Tuning a nanobody against an acidic site on a DUF6678 family protein

Aspartate and glutamate are well solvated in water, and a binder that covers them must make up for the water it displaces. That is the problem posed by this site on a DUF6678 family protein from Mesoflavibacter, a largely helical surface where acids surround a few hydrophobic side chains. Nothing here is measured, and all structures and effects on binding are computed predictions.

The target sequence, possibly one domain of the protein: MIQKKVVETLVDIINEFKCDVRLHWDCDTKIEVSQWDKWAIIPSDSYLELPSVGPVNISSCKVLEIKTKKTIVIGRLIEPKVIDYSEEIKELLFSNGIDFDFFNSIIKVKIH

The starting nanobody: EVQLVESGGGLVQAGGSLRLSCVASGIDVGKRLLAWYRQPPGNERDWVATIFKKFTGYADSVKGRFTVSRDNAKNTLYLQMNSLEPEDTATYYCWDRDRKIWGQGTLVTVSS

Predicted starting complex, target first:
């Protein structure tokens, strides 16, 4: 199933670049939306897990959002450091044949 | 000053193998998104492969036959080309995303 490989690639990106992540998934008759979380894992072949939601069956996952830009507060007298991996992540998704939408430093990938 | 120098091209029989090198100066190969492109005679440049951090991606036409890699100690990008076909005949270029610069290219000719 190609959606599993897509999720695996996205989890690798999230953890390598330390991106904030948010999941939309089917829960009974409603689409639920997670909080922004700091990591994601694949605890088994069929599941995606975020801290705020626990494991969710990949077949129920609809959209994964990834923030490609981080602001790091250094101190009160120093301008915050901004790390922006938007262009790198977009090119990695393209290179792996993964379609996405990009707006305001957020990548959205349909899982389905 | 950023400079990329490709080498390793030549004439090879169909089914053969060849390894291309791209020696970089002025950048750290390990910290850059780098790619290989190729330009068949009389045609436009086509994307071949991309590498950034632990991630790689390949054009469908080369997937399974070509491998992109790098040696950070030698500041060198490689393209291992196996099971070469006459349609792989092209000038091969390495490319640095940040500076949007190309090397001068190395010609690969695959005879039937």
């Amino acid at each position: 199933m190609i959606q599993k490989k897509v999720v695996e690639t996205l989890v690798d990106i999230i953890n390598e670049f330390k991106c904030d992540v948010r999941l939309h998934w089917d829960c009974d008759t409603k689409i639920e939306v997670s909080q922004w979380d700091k990591w994601a894992i694949i605890p088994s072949d069929s599941y995606l897990e975020l801290p705020s939601v626990g494991p969710v069956n990949i077949s129920s996952c609809k959209v994964l959002e990834i923030k490609t830009k981080k602001t790091i507060v250094i101190g009160r007298l120093i301008e915050p450091k901004v790390i922006d991996y938007s262009e790198e992540i977009k090119e990695l998704l393209f290179s792996n044949g993964i379609d996405f939408d990009f707006f305001n430093s957020i990548i959205k990938v349909k899982i389905h | 000053e950023v400079q990329l120098v490709e080498s390793g091209g030549g004439l090879v029989q169909a089914g053969g193998s060849l390894r291309l090198s791209c020696v970089a100066s002025g950048i750290d190969v390990g910290k850059r998104l780098l790619a290989w492109y190729r330009q068949p005679p009389g045609n436009e440049r086509d994307w071949v492969a991309t590498i950034f951090k632990k991630f790689t991606g390949y054009a469908d036409s080369v997937k399974g036959r070509f491998t992109v890699s790098r040696d950070n100690a030698k500041n060198t990008l490689y393209l291992q080309m196996n099971s070469l076909e006459p349609e792989d005949t092209a000038t091969y270029y390495c490319w640095d995303r940040d500076r949007k610069i190309w090397g001068q290219g190395t010609l690969v000719t695959v005879s039937s």

Numbering runs sequentially along each chain, with no antibody scheme. At the start, the binder's CDR2 loop lays Phe52 and Phe55 against the target's Phe17 and Leu92, while Leu33 in CDR1 and Arg97 in CDR3 meet the target's Glu88 and Glu91. Each design is built on, and compared with, the best one so far, called the baseline.

On this prediction, Thr56Leu/Tyr58Arg would make binding weaker. In the starting CDR2, Thr56 forms a backbone hydrogen bond to the target's Asn96, and Tyr58 only grazes the target's Ser95. The mutant cannot be placed reliably on the target, so its contacts are unknown, and neither mutation can be blamed alone. The starting design remains the baseline.

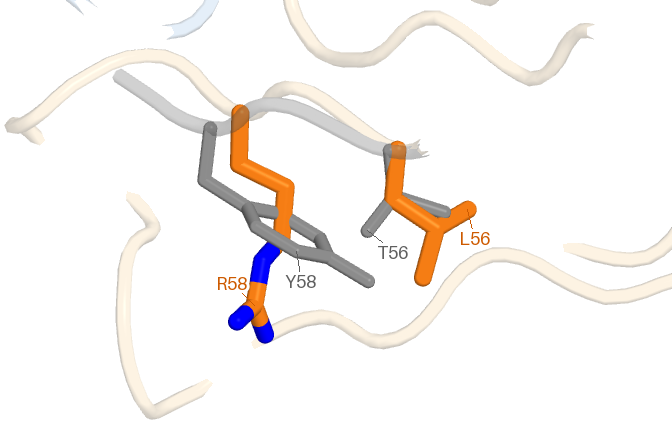
Thr56Leu/Tyr58Arg, with old side chains gray and new ones orange; target residues, blue in the close-ups, are too distant to appear here. Each close-up shows one of several predicted models, with close polar atoms joined by dashes; the text goes by what most predictions agree on, which may be fewer bonds.

Carrying Phe55Ile, the binder is predicted to be greatly improved over the baseline. Phe55 in CDR2 lies against the target's Asp12, Ile13, Glu16, Phe17 and Leu92, and isoleucine keeps all of these except Phe17. Nearby, the binder's Lys54 gains a salt bridge to Asp12 and its Leu33 shifts from Glu91 to Leu92, while Phe52 loses Glu88 and Lys53 loses Phe17. A compact hydrophobic side chain probably lets the loop settle better than a ring does. This design becomes the baseline.

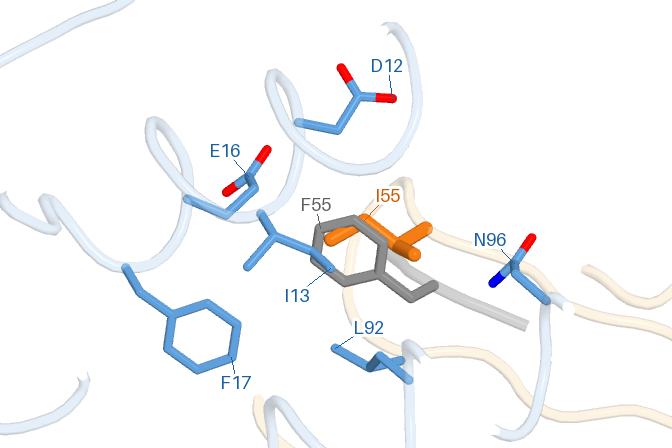
Phe55Ile beside the target's Asp12, Ile13, Glu16, Phe17, Leu92 and Asn96.

Predicted binding after Leu33Val is, tentatively, much reduced. Leu33 in CDR1 rests on the target's Glu88 and Leu92. Valine is also hydrophobic, but one carbon shorter and branched closer to the backbone. No dependable bound arrangement emerges, so the contacts cannot explain why this baseline tolerates the change so badly. Leucine is kept.

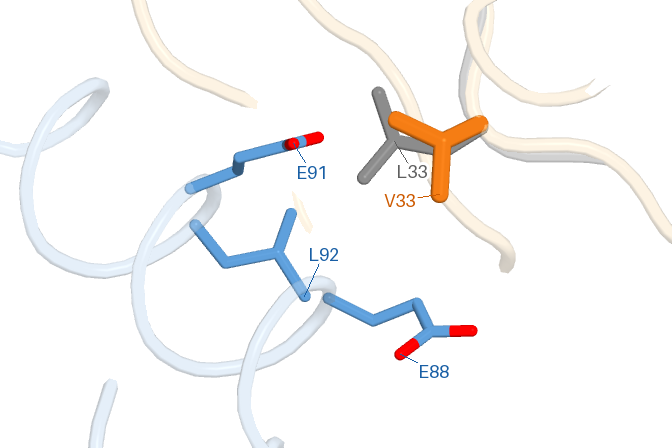
Leu33Val laid onto the earlier design's pose, with the target's Glu88, Glu91 and Leu92.

Given Leu33Thr/Tyr58Gly, the design is expected to fall far short of the baseline in binding. Threonine brings a hydroxyl to the CDR1 position that touches the target's Glu88 and Leu92. In CDR2, Tyr58 now makes a backbone-to-backbone hydrogen bond with the target's Ser95, which a flexible glycine might hold less steadily. The complex is too uncertain to show new contacts, and either mutation could be responsible. Both are dropped.

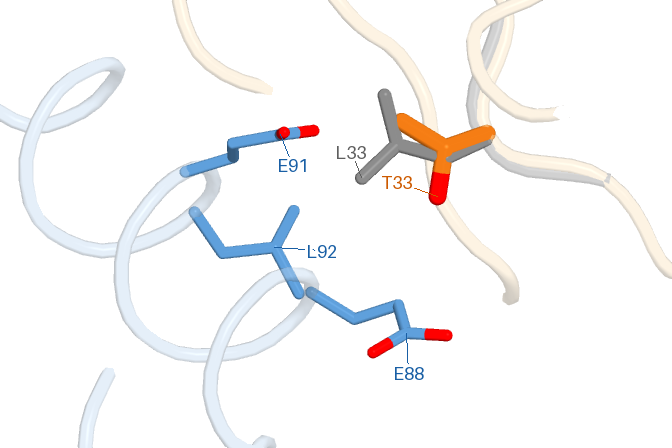
Leu33Thr laid onto the earlier design's pose, near the target's Glu88, Glu91 and Leu92.

Ile55Tyr would, on this prediction, make binding much weaker. Ile55 sits against the target's Asp12, Ile13, Glu16 and Leu92, whereas the tyrosine design finds no convincing position on the target. Both aromatic residues fare worse here than isoleucine, which suggests limited room, and tyrosine adds a hydroxyl that would need a partner if buried. Isoleucine stays.

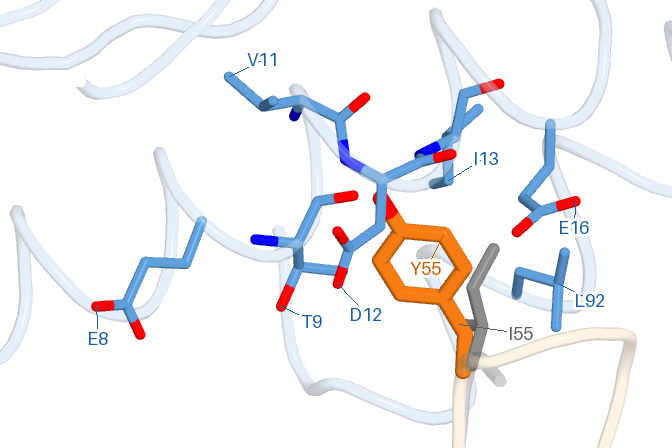
Ile55Tyr laid onto the earlier design's pose, among target residues including Asp12, Ile13, Glu16 and Leu92.

With Gly57His, the binder is predicted to be severely impaired relative to the baseline. Gly57 in CDR2 makes only glancing contact with the target's Ser95 and Asn96, and with histidine the placement of the nanobody becomes uncertain. A glycine with few contacts can still matter, because it fits tight spaces and allows unusual backbone angles. Either role could apply here, and the baseline stands.

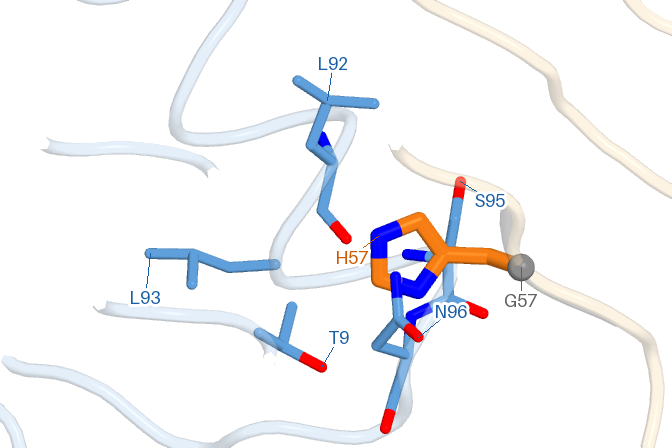
Gly57His laid onto the earlier design's pose, with target residues including Leu92, Ser95 and Asn96.

Binding after Arg97Asp is tentatively predicted to fall sharply. Arg97 in CDR3 lies along the target's Glu88 and Glu91 and forms salt bridges with both. Aspartate would bring a negative charge toward those glutamates, next to the binder's own Asp98. Repulsion is a likely cause, though no trustworthy complex is available to show it. The mutation is discarded.

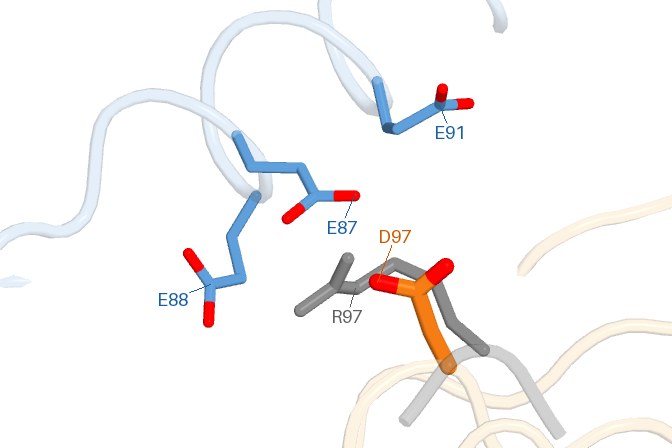
Arg97Asp with the target's Glu87, Glu88 and Glu91.

Given Gly57Asn, expected binding falls well below the baseline. Asparagine is smaller than histidine and often substitutes for glycine in turns, yet the light contact with the target's Ser95 and Asn96 again gives way to an unresolved complex. Together, the two results suggest that this part of CDR2 has little room for a side chain or needs glycine's flexibility. Gly57 remains.

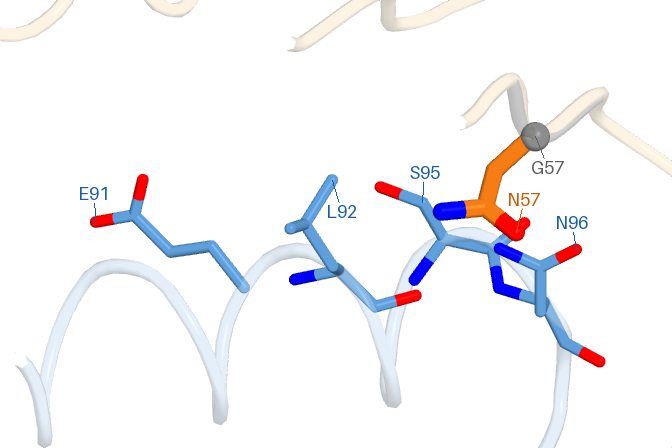
Gly57Asn laid onto the earlier design's pose, beside the target's Glu91, Leu92, Ser95 and Asn96.

On this prediction, Lys54Asn would weaken binding greatly. Lys54 in CDR2 leans against the target's Asp12 and forms a salt bridge with it. Asparagine is shorter and neutral, so it cannot supply that charge pair. The loss plausibly loosens this end of the interface, although the mutant's position is too doubtful to confirm it. Lysine is retained.

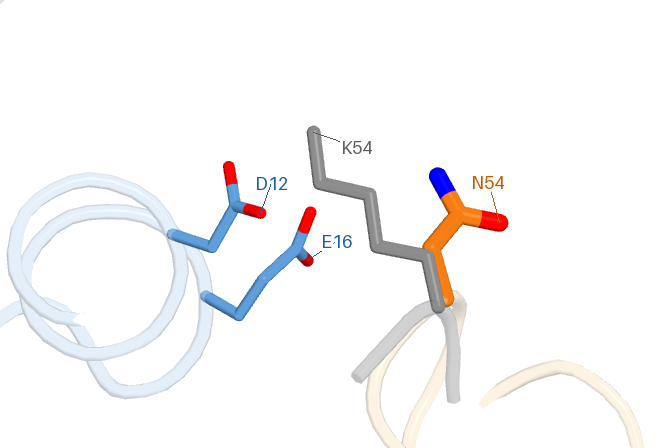
Lys54Asn near the target's Asp12 and Glu16.

Carrying Arg97Leu/Asp98Arg, the binder is improved in predicted binding. In the baseline CDR3, Arg97 pairs with the target's Glu88 and Glu91, but Asp98 holds a like charge close to Glu88. Afterward, Leu97 rests against Glu87 and Glu88, Arg98 forms a salt bridge with Glu88, and the binder's Leu33 regains contact with Glu91. Leucine can cover the nonpolar stems of glutamates, and removing the aspartate probably relieves repulsion, but the mutations arrive together and neither can take the credit. Both enter the baseline.

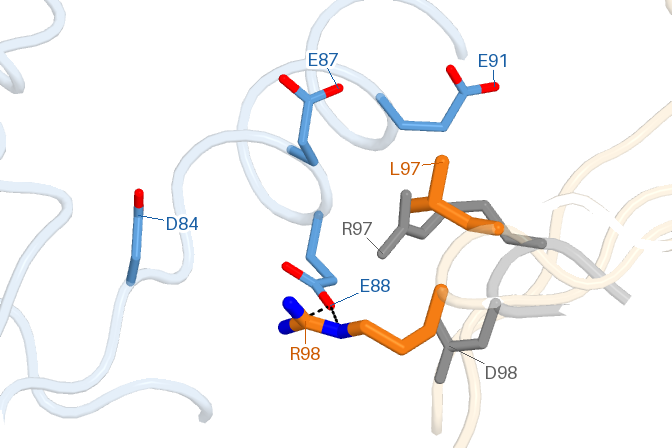
Arg97Leu/Asp98Arg with the target's Asp84, Glu87, Glu88 and Glu91.

Predicted binding after Arg98Asn is, tentatively, about unchanged. The salt bridge from this CDR3 position to the target's Glu88 becomes a hydrogen bond to the same residue. A neutral donor apparently serves about as well as a positive charge. With no clear gain, the baseline keeps Arg98.

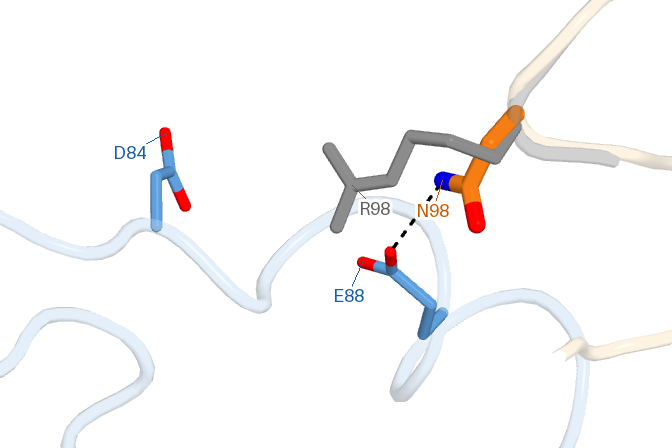
Arg98Asn beside the target's Asp84 and Glu88.

Given Leu33Met, the design is expected to bind less well than the baseline. Methionine in CDR1 touches the same target residues as leucine, namely Glu88, Glu91 and Leu92, so the contacts do not explain the decline. Its longer, more flexible chain may fit less neatly or cost more to immobilize. It is not adopted.

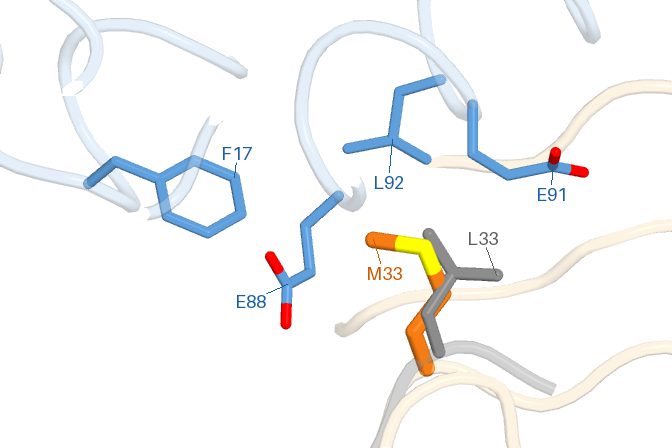
Leu33Met with the target's Phe17, Glu88, Glu91 and Leu92.

Thr50Ile would make binding weaker on this prediction. Thr50 in CDR2 forms a hydrogen bond with the target's Ser95, while isoleucine only rests against Ser95 and Glu91. The binder's Leu97 also gains contact with Glu91 as its Leu33 loses it. The added nonpolar contact does not seem to repay the loss of a hydroxyl between two polar target residues. Threonine stays.

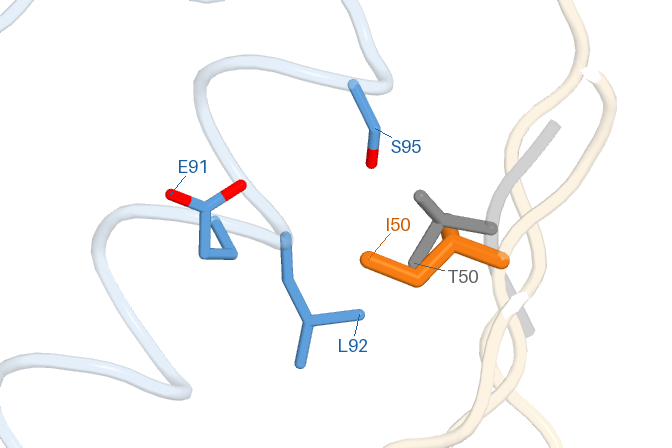
Thr50Ile near the target's Glu91, Leu92 and Ser95.

With Thr50Lys, the binder is impaired in predicted binding relative to the baseline. Lysine forms a salt bridge with the target's Glu91 and touches Ser95, but the hydrogen bond to Ser95 disappears, and Glu91 again trades the binder's Leu33 for Leu97. Both replacements are larger than threonine and lack its hydroxyl, so small size and hydrogen bonding may matter more here than a new charge pair. The baseline is unchanged.

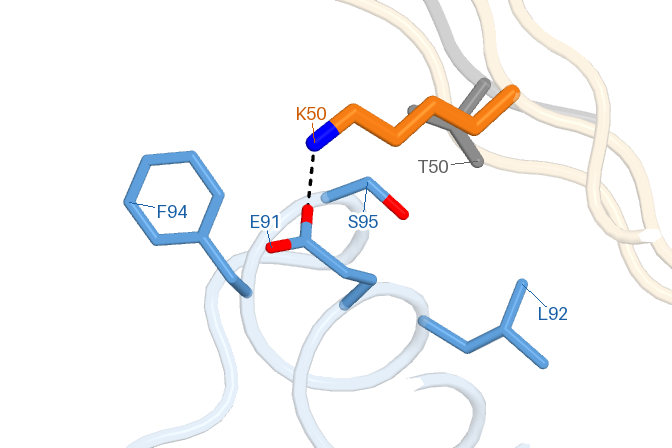
Thr50Lys with the target's Glu91, Leu92, Phe94 and Ser95.

Binding after Arg98Tyr is tentatively predicted to be reduced. Where arginine pairs with the target's Glu88, tyrosine makes no lasting contact with the target, and the binder's Leu97 loses Glu87. Since both arginine and asparagine engage Glu88, this position seems to need a donor that can actually meet the carboxylate. Arg98 is kept.

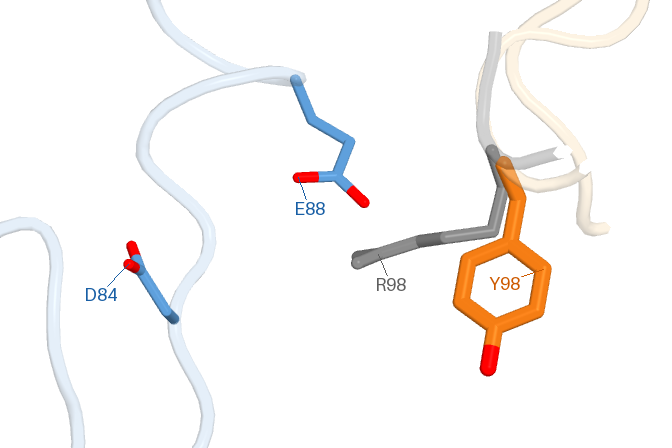
Arg98Tyr near the target's Asp84 and Glu88.

Given Leu33Val on the current baseline, the design is expected to surpass it in binding. Valine keeps leucine's contacts with the target's Glu88 and Leu92 but gives up Glu91. The binder's Thr50 and Leu97 both gain contact with Glu91, and its Phe52 reaches Glu16, so the smaller side chain may let its neighbors close in. The same mutation was strongly unfavorable earlier, and the two backgrounds differ only by Arg97Leu/Asp98Arg. A rejected mutation can therefore deserve another look once its surroundings change. Val33 joins the baseline.

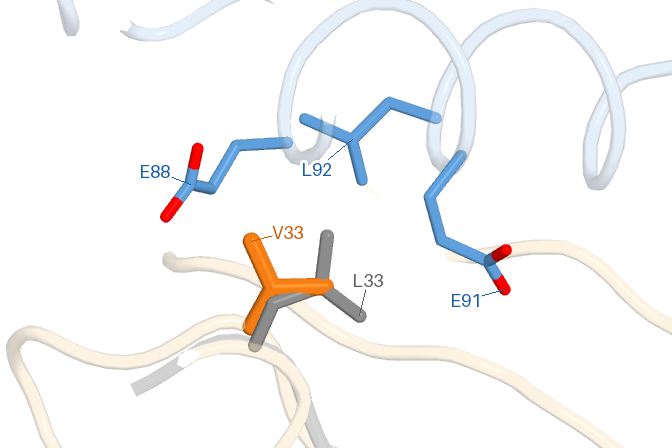
Leu33Val with the target's Glu88, Glu91 and Leu92.

On this prediction, Lys54Glu would make binding weaker. The salt bridge to the target's Asp12 is lost, glutamate finds no steady partner on the target, and the binder's Val33 loses contact with Leu92. As with asparagine, the result suggests that a positive charge helps hold CDR2 beside Asp12, which an acid would tend to repel. The baseline retains Lys54.

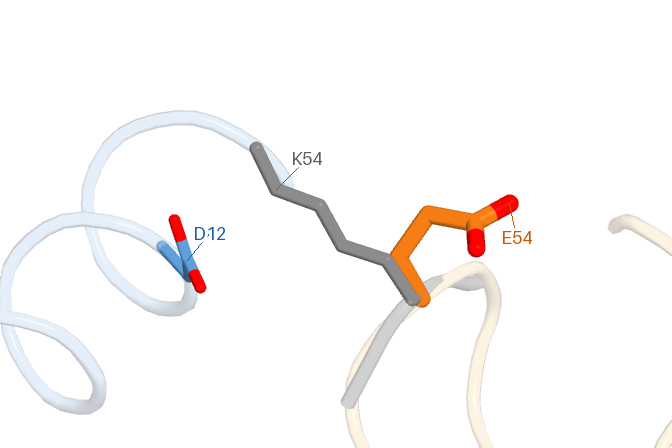
Lys54Glu beside the target's Asp12.

The best design overall carries Leu33Val/Phe55Ile/Arg97Leu/Asp98Arg. It is predicted to bind far better than the starting nanobody, and its interface is modelled with confidence.

Its sequence: EVQLVESGGGLVQAGGSLRLSCVASGIDVGKRVLAWYRQPPGNERDWVATIFKKITGYADSVKGRFTVSRDNAKNTLYLQMNSLEPEDTATYYCWDLRRKIWGQGTLVTVSS

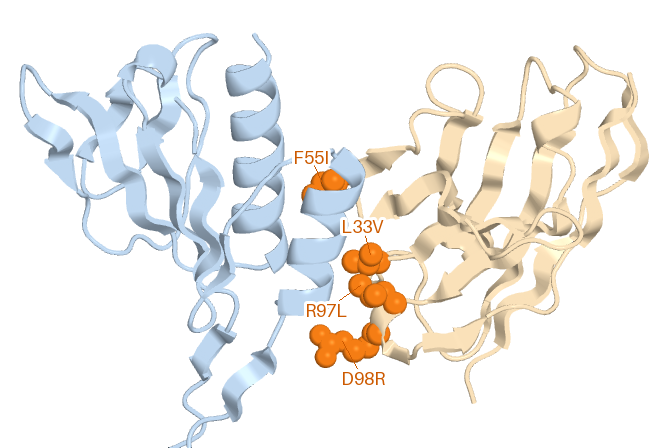
The final complex, with the target pale blue, the binder pale orange and side chains that differ from the start as orange spheres.

The predictions favor a binder that covers this target's hydrophobic patch with closely fitting side chains. The binder's Phe52 lies on the target's Phe17 and Leu92, and position 55, against Ile13 and Leu92, prefers isoleucine to an aromatic ring. Position 33 suits a branched hydrophobic residue, with valine favored only once Leu97 and Arg98 are present. Along the target's Ser95 and Asn96, the binder keeps framework Trp47, the backbone hydrogen bond of Thr56 and a glycine at 57. Position 50 favors small, polar threonine, which in the final model touches Ser95 and hydrogen bonds to Glu91.

For the target's acids, the predictions favor well-placed partners. The binder's Lys54 pairs with Asp12 and Lys53 with Glu16, while Leu97 covers Glu88 and Glu91. Position 98 wants a donor for Glu88, either asparagine or arginine, which in the final model also reaches the backbone of Asp84. The predictions argue against acids at binder positions 54 and 97, bulk at 50, 55 and 57, tyrosine at 98, and the assumption that any extra salt bridge will help.